The target was a WGR domain-containing protein from Micromonosporaceae.

Target sequence: MGRVEHWFNRSYRAGRRDVYLLRTPTGWQVVGREGGSGGREVTYYFDDEAEARRMVQAMKDAVPAHLGNWALMPQPPGR

Starting antibody Fv, numbered sequentially along each chain: VH: EVQLLESGGGLVQPGGSLRLSCAASGFSVSSYSISWVRQAPGKGLEWVSAIRGSGGSTYYADSVKGRFTISRDNSKNTLYLQMNSLRAEDTAVYYCAKGSFGLDYWGQGTLVTVSS VL: DIQMTQSPSSLSASVGDRVTITCRASQSIGFLLNWYQQKPGKAPKLLIYAASKLESGVPSRFSGSGSGTDFTLTISSLQPEDFATYYCQQFYNQFTLTFGQGTKVEIK

All structures and binding outcomes below were predicted computationally, and none was measured.

The first trial, VL Q94L in CDR-L3, was predicted to bind far more weakly than the starting design. The glutamine had rested against target Y44 and Y45 and hydrogen-bonded to the Y45 backbone. The variant could not be placed reliably, but leucine has no polar side-chain group, so it probably left that strand backbone without a partner. The starting design remained the incumbent, the best design so far.

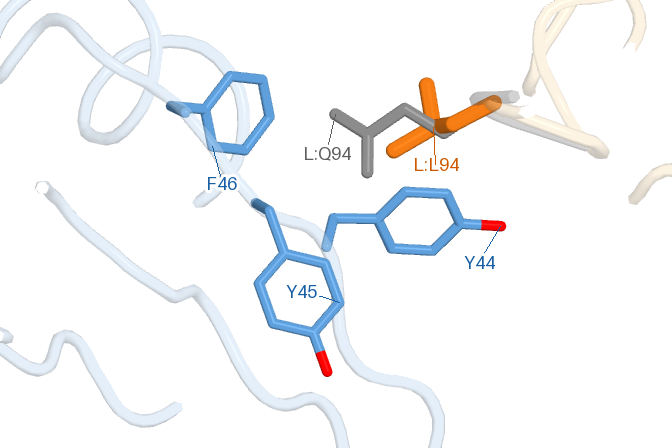
VL Q94L overlaid on the earlier design's pose near target Y44, Y45 and F46, with the old side chain gray, the new one orange and target residues blue. Here and below, any dashes link polar atoms that lie close in one sampled model; the discussion ignores those that don't recur across predictions.

In trial 2, VH S31D in CDR-H1 was computed to be strongly unfavorable and was discarded. The serine had only grazed target D47, and the variant yielded no dependable model of the complex. Repulsion between the new carboxylate and this acidic target loop was a plausible cause.

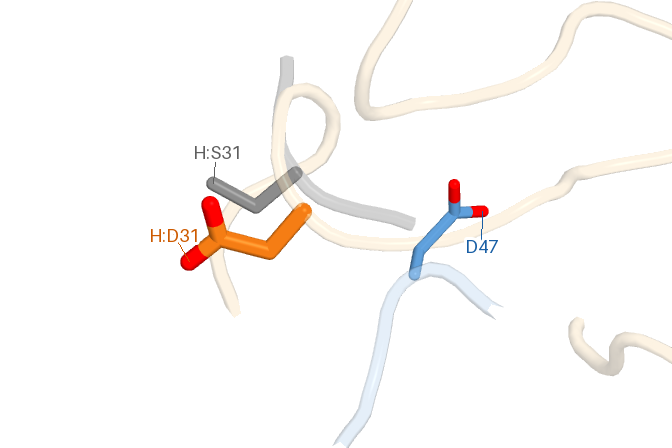
VH S31D with target D47.

The neighboring substitution VH Y32H, in trial 3, outperformed the incumbent in silico and replaced it. Tyrosine had packed against target D48, whereas histidine made only light contact with D47 and D48. The contacts did not account for the gain, although a polar ring that can take up a proton may suit these aspartates better.

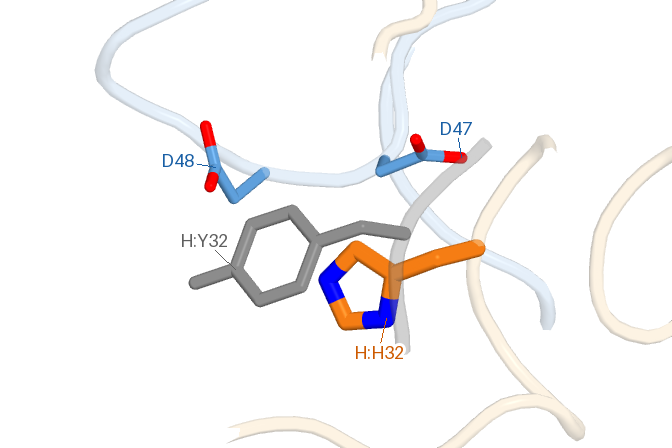
VH Y32H with target D47 and D48.

Trial 4 introduced VH S54R in CDR-H2, which was predicted to bind more tightly and was carried forward. Arginine lay against target T26 as serine had, and VH S100 gained packing against target D47. The arginine formed no salt bridge, so any benefit may have come from a small adjustment of the fit or longer-range attraction to the acidic loop.

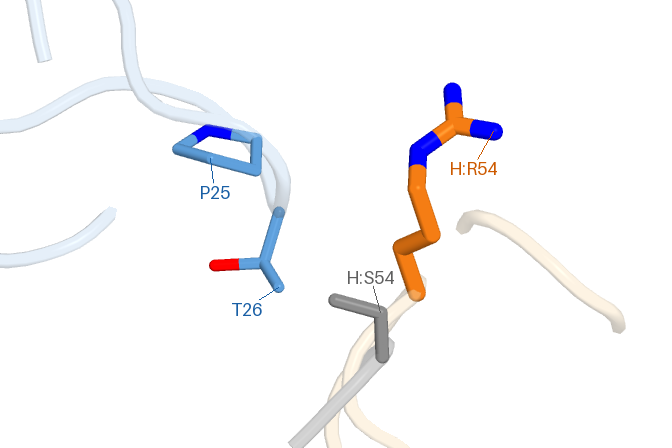
VH S54R with target P25 and T26.

The framework substitution VL Y49F, in trial 5, was predicted to be highly damaging and was dropped. The ring still lay against target R54. However, VH F101 lost its backbone hydrogen bond to target E51 and its packing on target R54, while VL F91 lost contact with target F46. The tyrosine hydroxyl may therefore have helped position the adjacent CDR-H3.

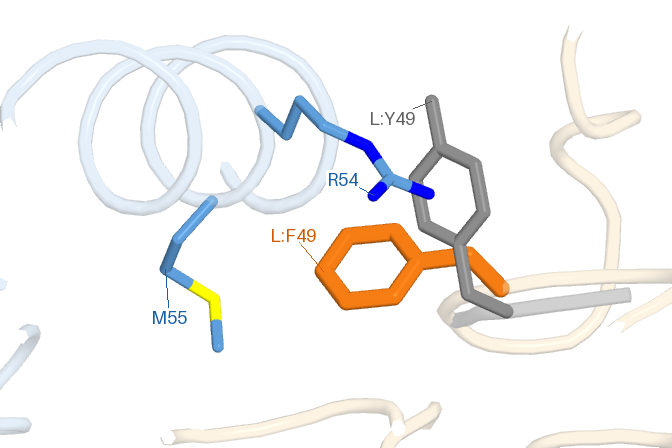
VL Y49F with target R54 and M55.

Trial 6 removed another hydroxyl with VL Y92F in CDR-L3, and predicted binding was essentially unchanged. Both residues hydrogen-bonded to target Y44 through their own backbone, an interaction that needs no side-chain hydroxyl. The incumbent was retained.

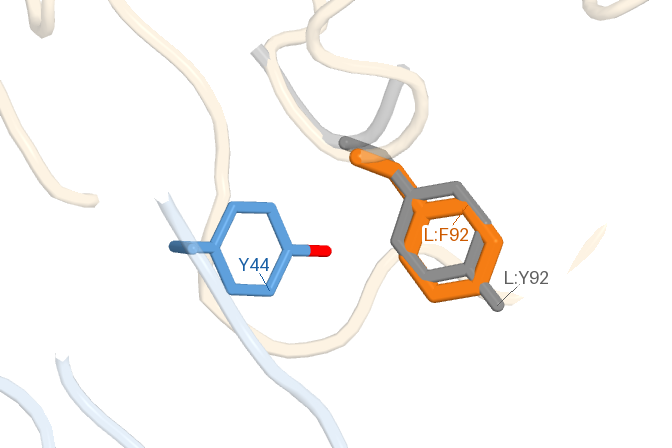
VL Y92F with target Y44.

With VL L32I in CDR-L1, trial 7 underperformed the incumbent by a wide margin in silico and was rejected. Isoleucine preserved leucine's packing against target Y44 and M55, but VH S100 and VL F91 both drew away from target F46. Moving the branch point closer to the backbone may have disturbed the fit around this hydrophobic patch.

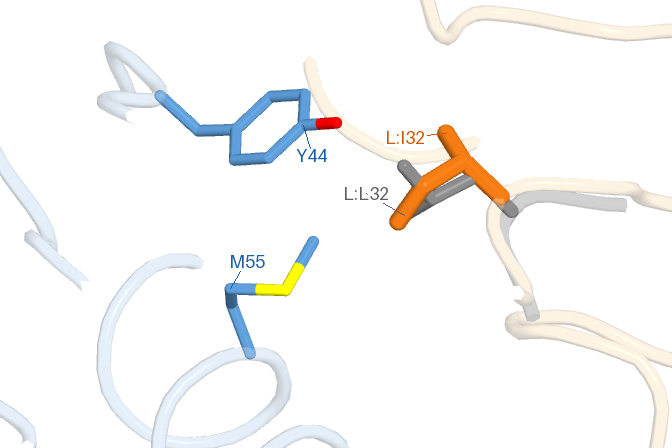
VL L32I with target Y44 and M55.

Trial 8, VH S33N in CDR-H1, was predicted to bind much more weakly and was not kept. Serine had hydrogen-bonded to target D47 through both backbone and side chain, whereas asparagine scarcely reached it. VH H32 shifted from target D47 to D48, and VH S100 lost its packing on target F46 and its bond to the D47 backbone. A new salt bridge from VH R52 to target D47 did not compensate, suggesting that the site depended on serine's short reach.

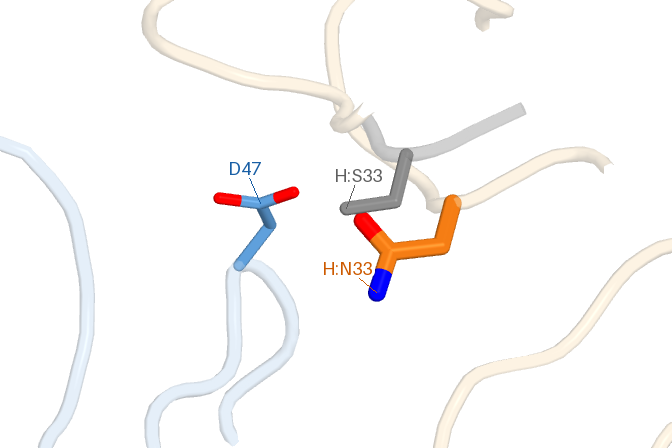
VH S33N with target D47.

In trial 9, VL F91W in CDR-L3 was computed to be very unfavorable, and the incumbent stood. Tryptophan covered target F46 and M55 as phenylalanine had, but VH S100 lost its contacts with target F46 and D47. The larger ring probably crowded CDR-H3.

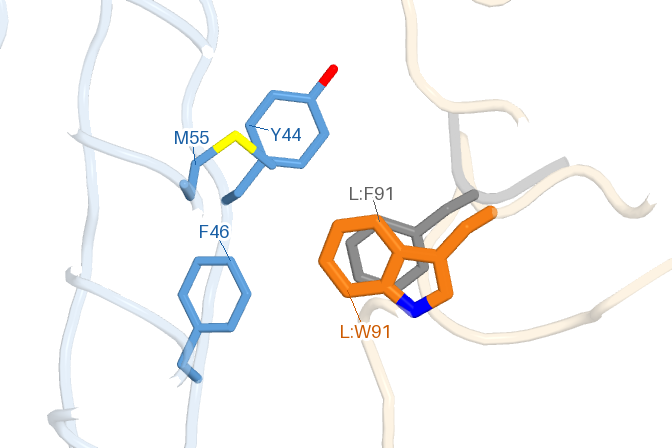
VL F91W with target Y44, F46 and M55.

Trial 10 combined VH F101L, VL K53Y and VL Y92F, a set that was predicted to be advantageous and became the incumbent. In CDR-H3, leucine kept the packing on target F46 and R54 and the backbone hydrogen bond to target E51, but now leaned on E51 instead of M55. In CDR-L2, tyrosine stayed against target A58 and exchanged lysine's salt bridge to target D61 for a hydrogen bond. VL F92 retained the backbone bond to target Y44.

Elsewhere, VH H32 gained a hydrogen bond to target D48, while VH S100 lost packing on target D47 and VL F91 on target F46 and M55. VL Y92F had been neutral alone, but the gain could not be assigned to any single substitution.

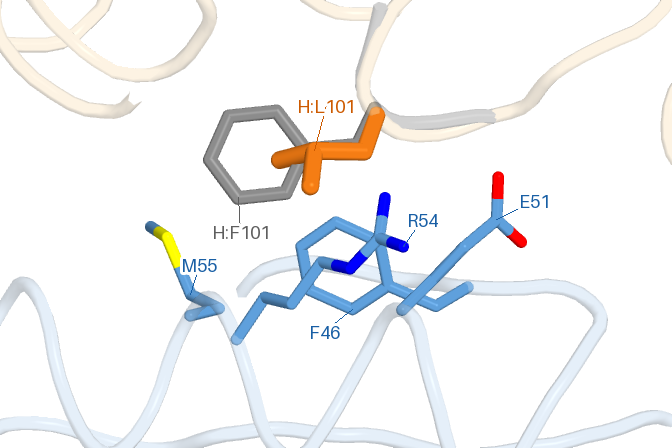
VH F101L with target F46, E51, R54 and M55.

Together, VH H32K, VH G55A and VL G30D were predicted in trial 11 to be tolerated without benefit, and none was kept. Lysine formed a salt bridge with target D48 in place of histidine's hydrogen bond to D48 and packing on D47. Alanine firmed up a marginal contact with target T26, and aspartate, at a previously unengaged CDR-L1 position, paired with target R40. The new ion pairs may have gained little because exposed charges are already well solvated.

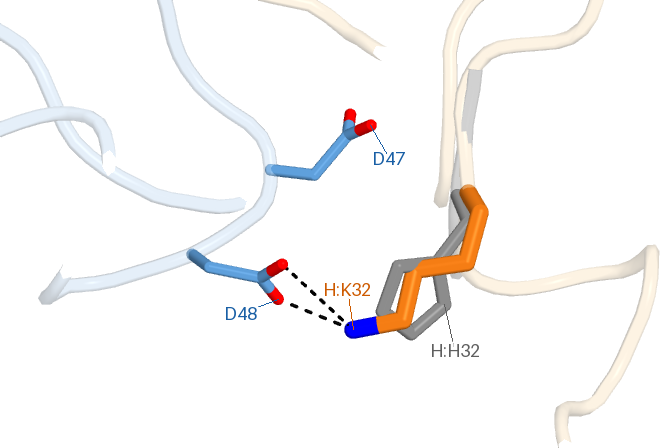
VH H32K with target D47 and D48.

Trial 12 comprised VH G55A, VH G99I and VL N93R and performed about as well as the incumbent in silico, without displacing it. Alanine again met target T26, isoleucine only brushed target D47 and E51 as glycine had, and VL position 93 still made no stable contact. CDR-H3 rearranged: VH K98 formed a salt bridge with target E51, VH S100 packed on E51, and VH L101 reached target M55. In exchange, VH S100 lost its packing on target F46, its bond to the D47 backbone and its own backbone bond to E51. These changes may have offset one another.

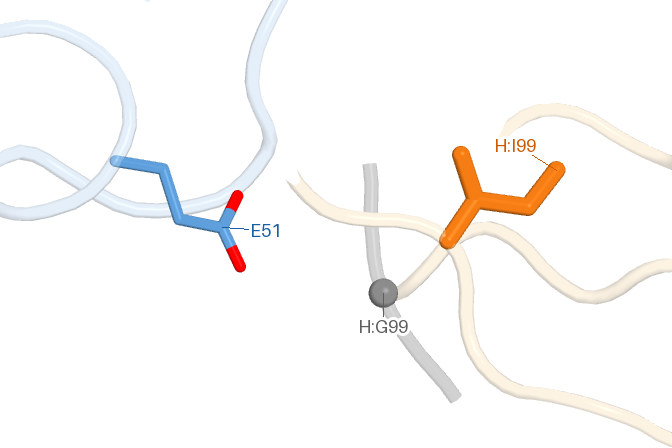
VH G99I with target E51.

Tested alone in trial 13, VL G30D was computed to be neutral and was not adopted. Neither residue engaged the target consistently, so the salt bridge to target R40 seen in trial 11 appeared not to be a robust feature.

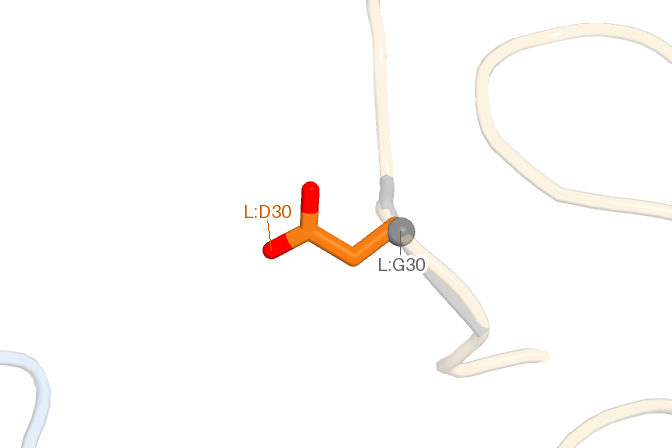
VL G30D, with no target residue close enough to be drawn.

VH S28T in CDR-H1, in trial 14, left predicted binding about the same and the incumbent in place. Neither serine nor threonine made lasting contact with the target, leaving the added methyl group little to act on.

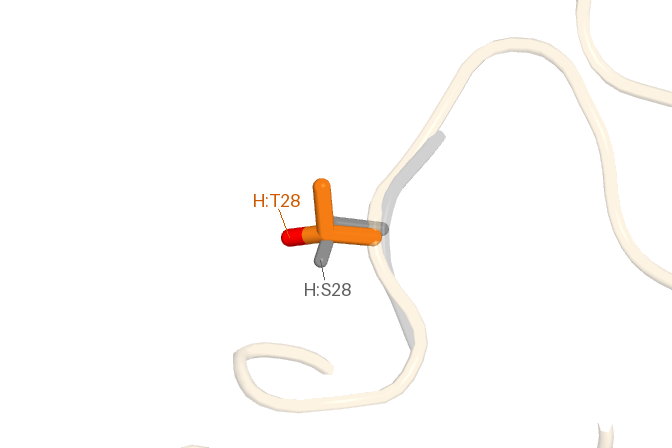
VH S28T, with no target residue near enough to be drawn.

In trial 15, VH G99L was predicted to be severely damaging and was discarded. Leucine, like glycine, only skimmed target D47 and E51. CDR-H3 gained the same contacts with target E51 and M55 as in trial 12, and VH S100 again lost target F46 and the D47 backbone. VH H32 also lost its hydrogen bond to target D48. Bulk at VH position 99 seemed to reshape the loop, but the contacts did not clearly explain why leucine fared so much worse than isoleucine, which had been tested only in combination.

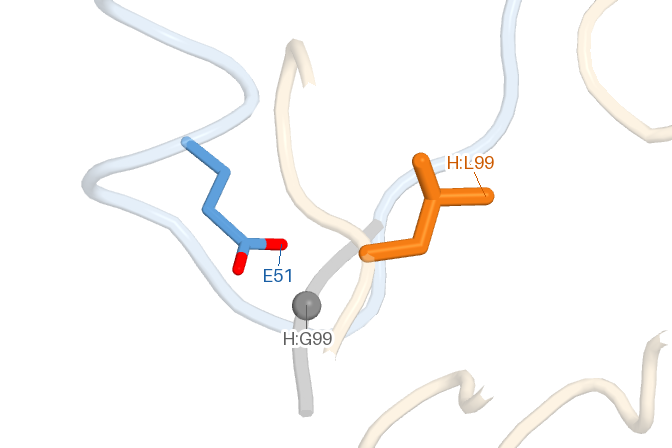
VH G99L with target E51.

Trial 16, VH H32R, was predicted to bind about as tightly as the incumbent, which was retained. Arginine kept the packing on target D47 but not the hydrogen bond to D48, and VH S100 regained packing against target D47. That hydrogen bond thus appeared dispensable, at least with a basic side chain beside the acidic loop.

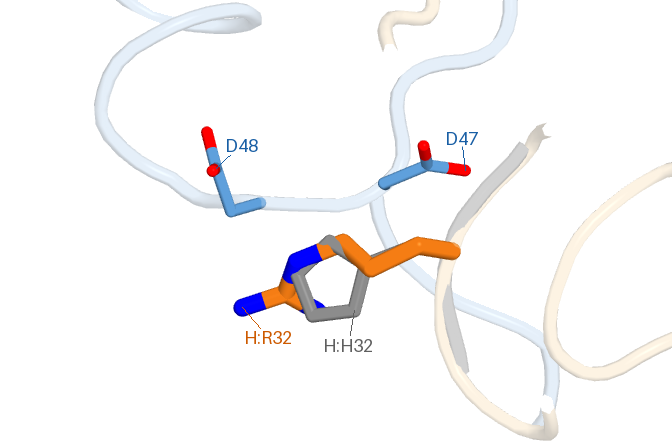
VH H32R with target D47 and D48.

VH S100N in CDR-H3 was predicted to be tolerated in trial 17, but gave no advantage and was not kept. Asparagine preserved the packing on target F46, the bond to the D47 backbone and its own backbone bond to target E51. It traded serine's side-chain bond to E51 for one to D47 and packed on E51, while VL F91 regained target M55. Either small polar residue seemed able to serve these carboxylates.

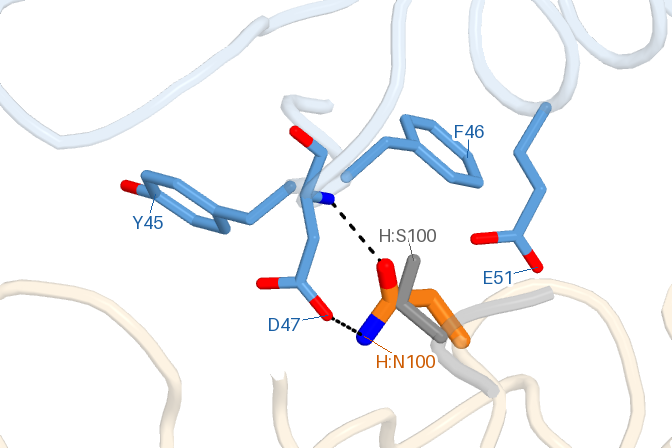
VH S100N with target Y45, F46, D47 and E51.

In trial 18, VH L101E greatly underperformed in silico and was rejected. Leucine had packed among target F46, E51 and R54, with a backbone bond to E51, whereas the variant had no reliable binding mode. Burying a carboxylate beside target F46 and E51 probably cost more than pairing with target R54 could repay.

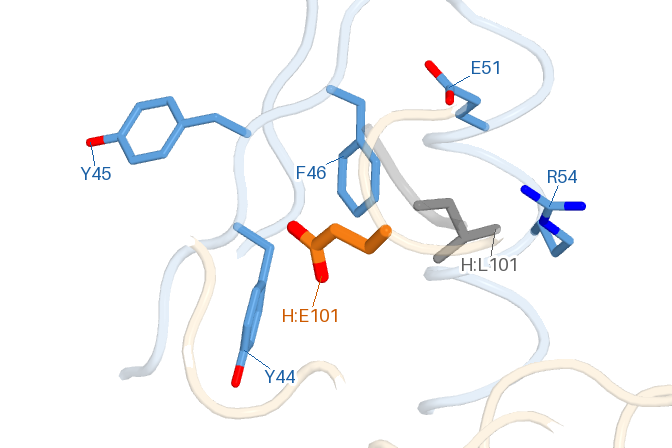
VH L101E with target Y44, Y45, F46, E51 and R54.

The best design overall came from trial 10 and carried VH Y32H, S54R and F101L with VL K53Y and Y92F. Its interface was modelled with confidence, and it was predicted to bind far more tightly than the starting design.

Final sequence: VH: EVQLLESGGGLVQPGGSLRLSCAASGFSVSSHSISWVRQAPGKGLEWVSAIRGRGGSTYYADSVKGRFTISRDNSKNTLYLQMNSLRAEDTAVYYCAKGSLGLDYWGQGTLVTVSS VL: DIQMTQSPSSLSASVGDRVTITCRASQSIGFLLNWYQQKPGKAPKLLIYAASYLESGVPSRFSGSGSGTDFTLTISSLQPEDFATYYCQQFFNQFTLTFGQGTKVEIK

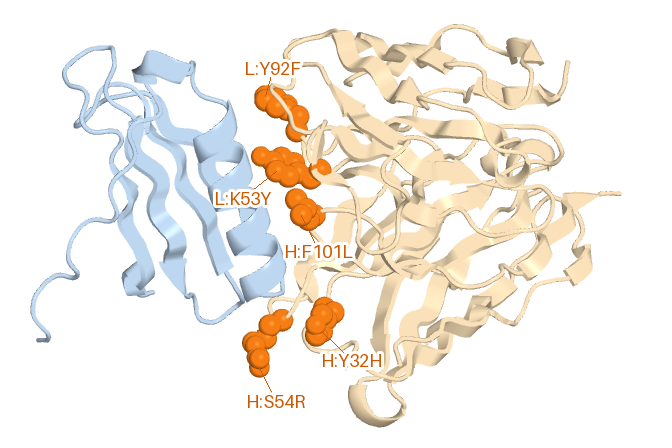
The final complex, with the target pale blue, the binder pale orange and side chains that differ from the start as orange spheres.

At the target's acidic D47–D48 loop and neighboring E51, the predictions favored compact hydrogen-bonding residues: serine at VH 33 and serine or asparagine at VH 100. Histidine or a basic residue suited VH 32. Arginine was preferred to serine at VH 54 beside target T26, despite lying near target R23 in the final model.

The target's Y44–F46 strand and adjoining helix favored closely fitted nonpolar side chains, with leucine or phenylalanine at VH 101, leucine at VL 32, and VL F31 spread over target M55, A58, M59 and A62. Along the strand, VL Q94 and the backbone of VL 92 supplied hydrogen bonds, with VL F95 against target Y45. On the helix, VL Y49 and E55 engaged target R54, and VL Y53 met target A58 and D61.

The predictions disfavored acidic residues at VH 31 and 101, loss of the polar group at VL 49 or 94, β-branching at VL 32, and added bulk at VH 33, VL 91 and, at least as leucine, VH 99.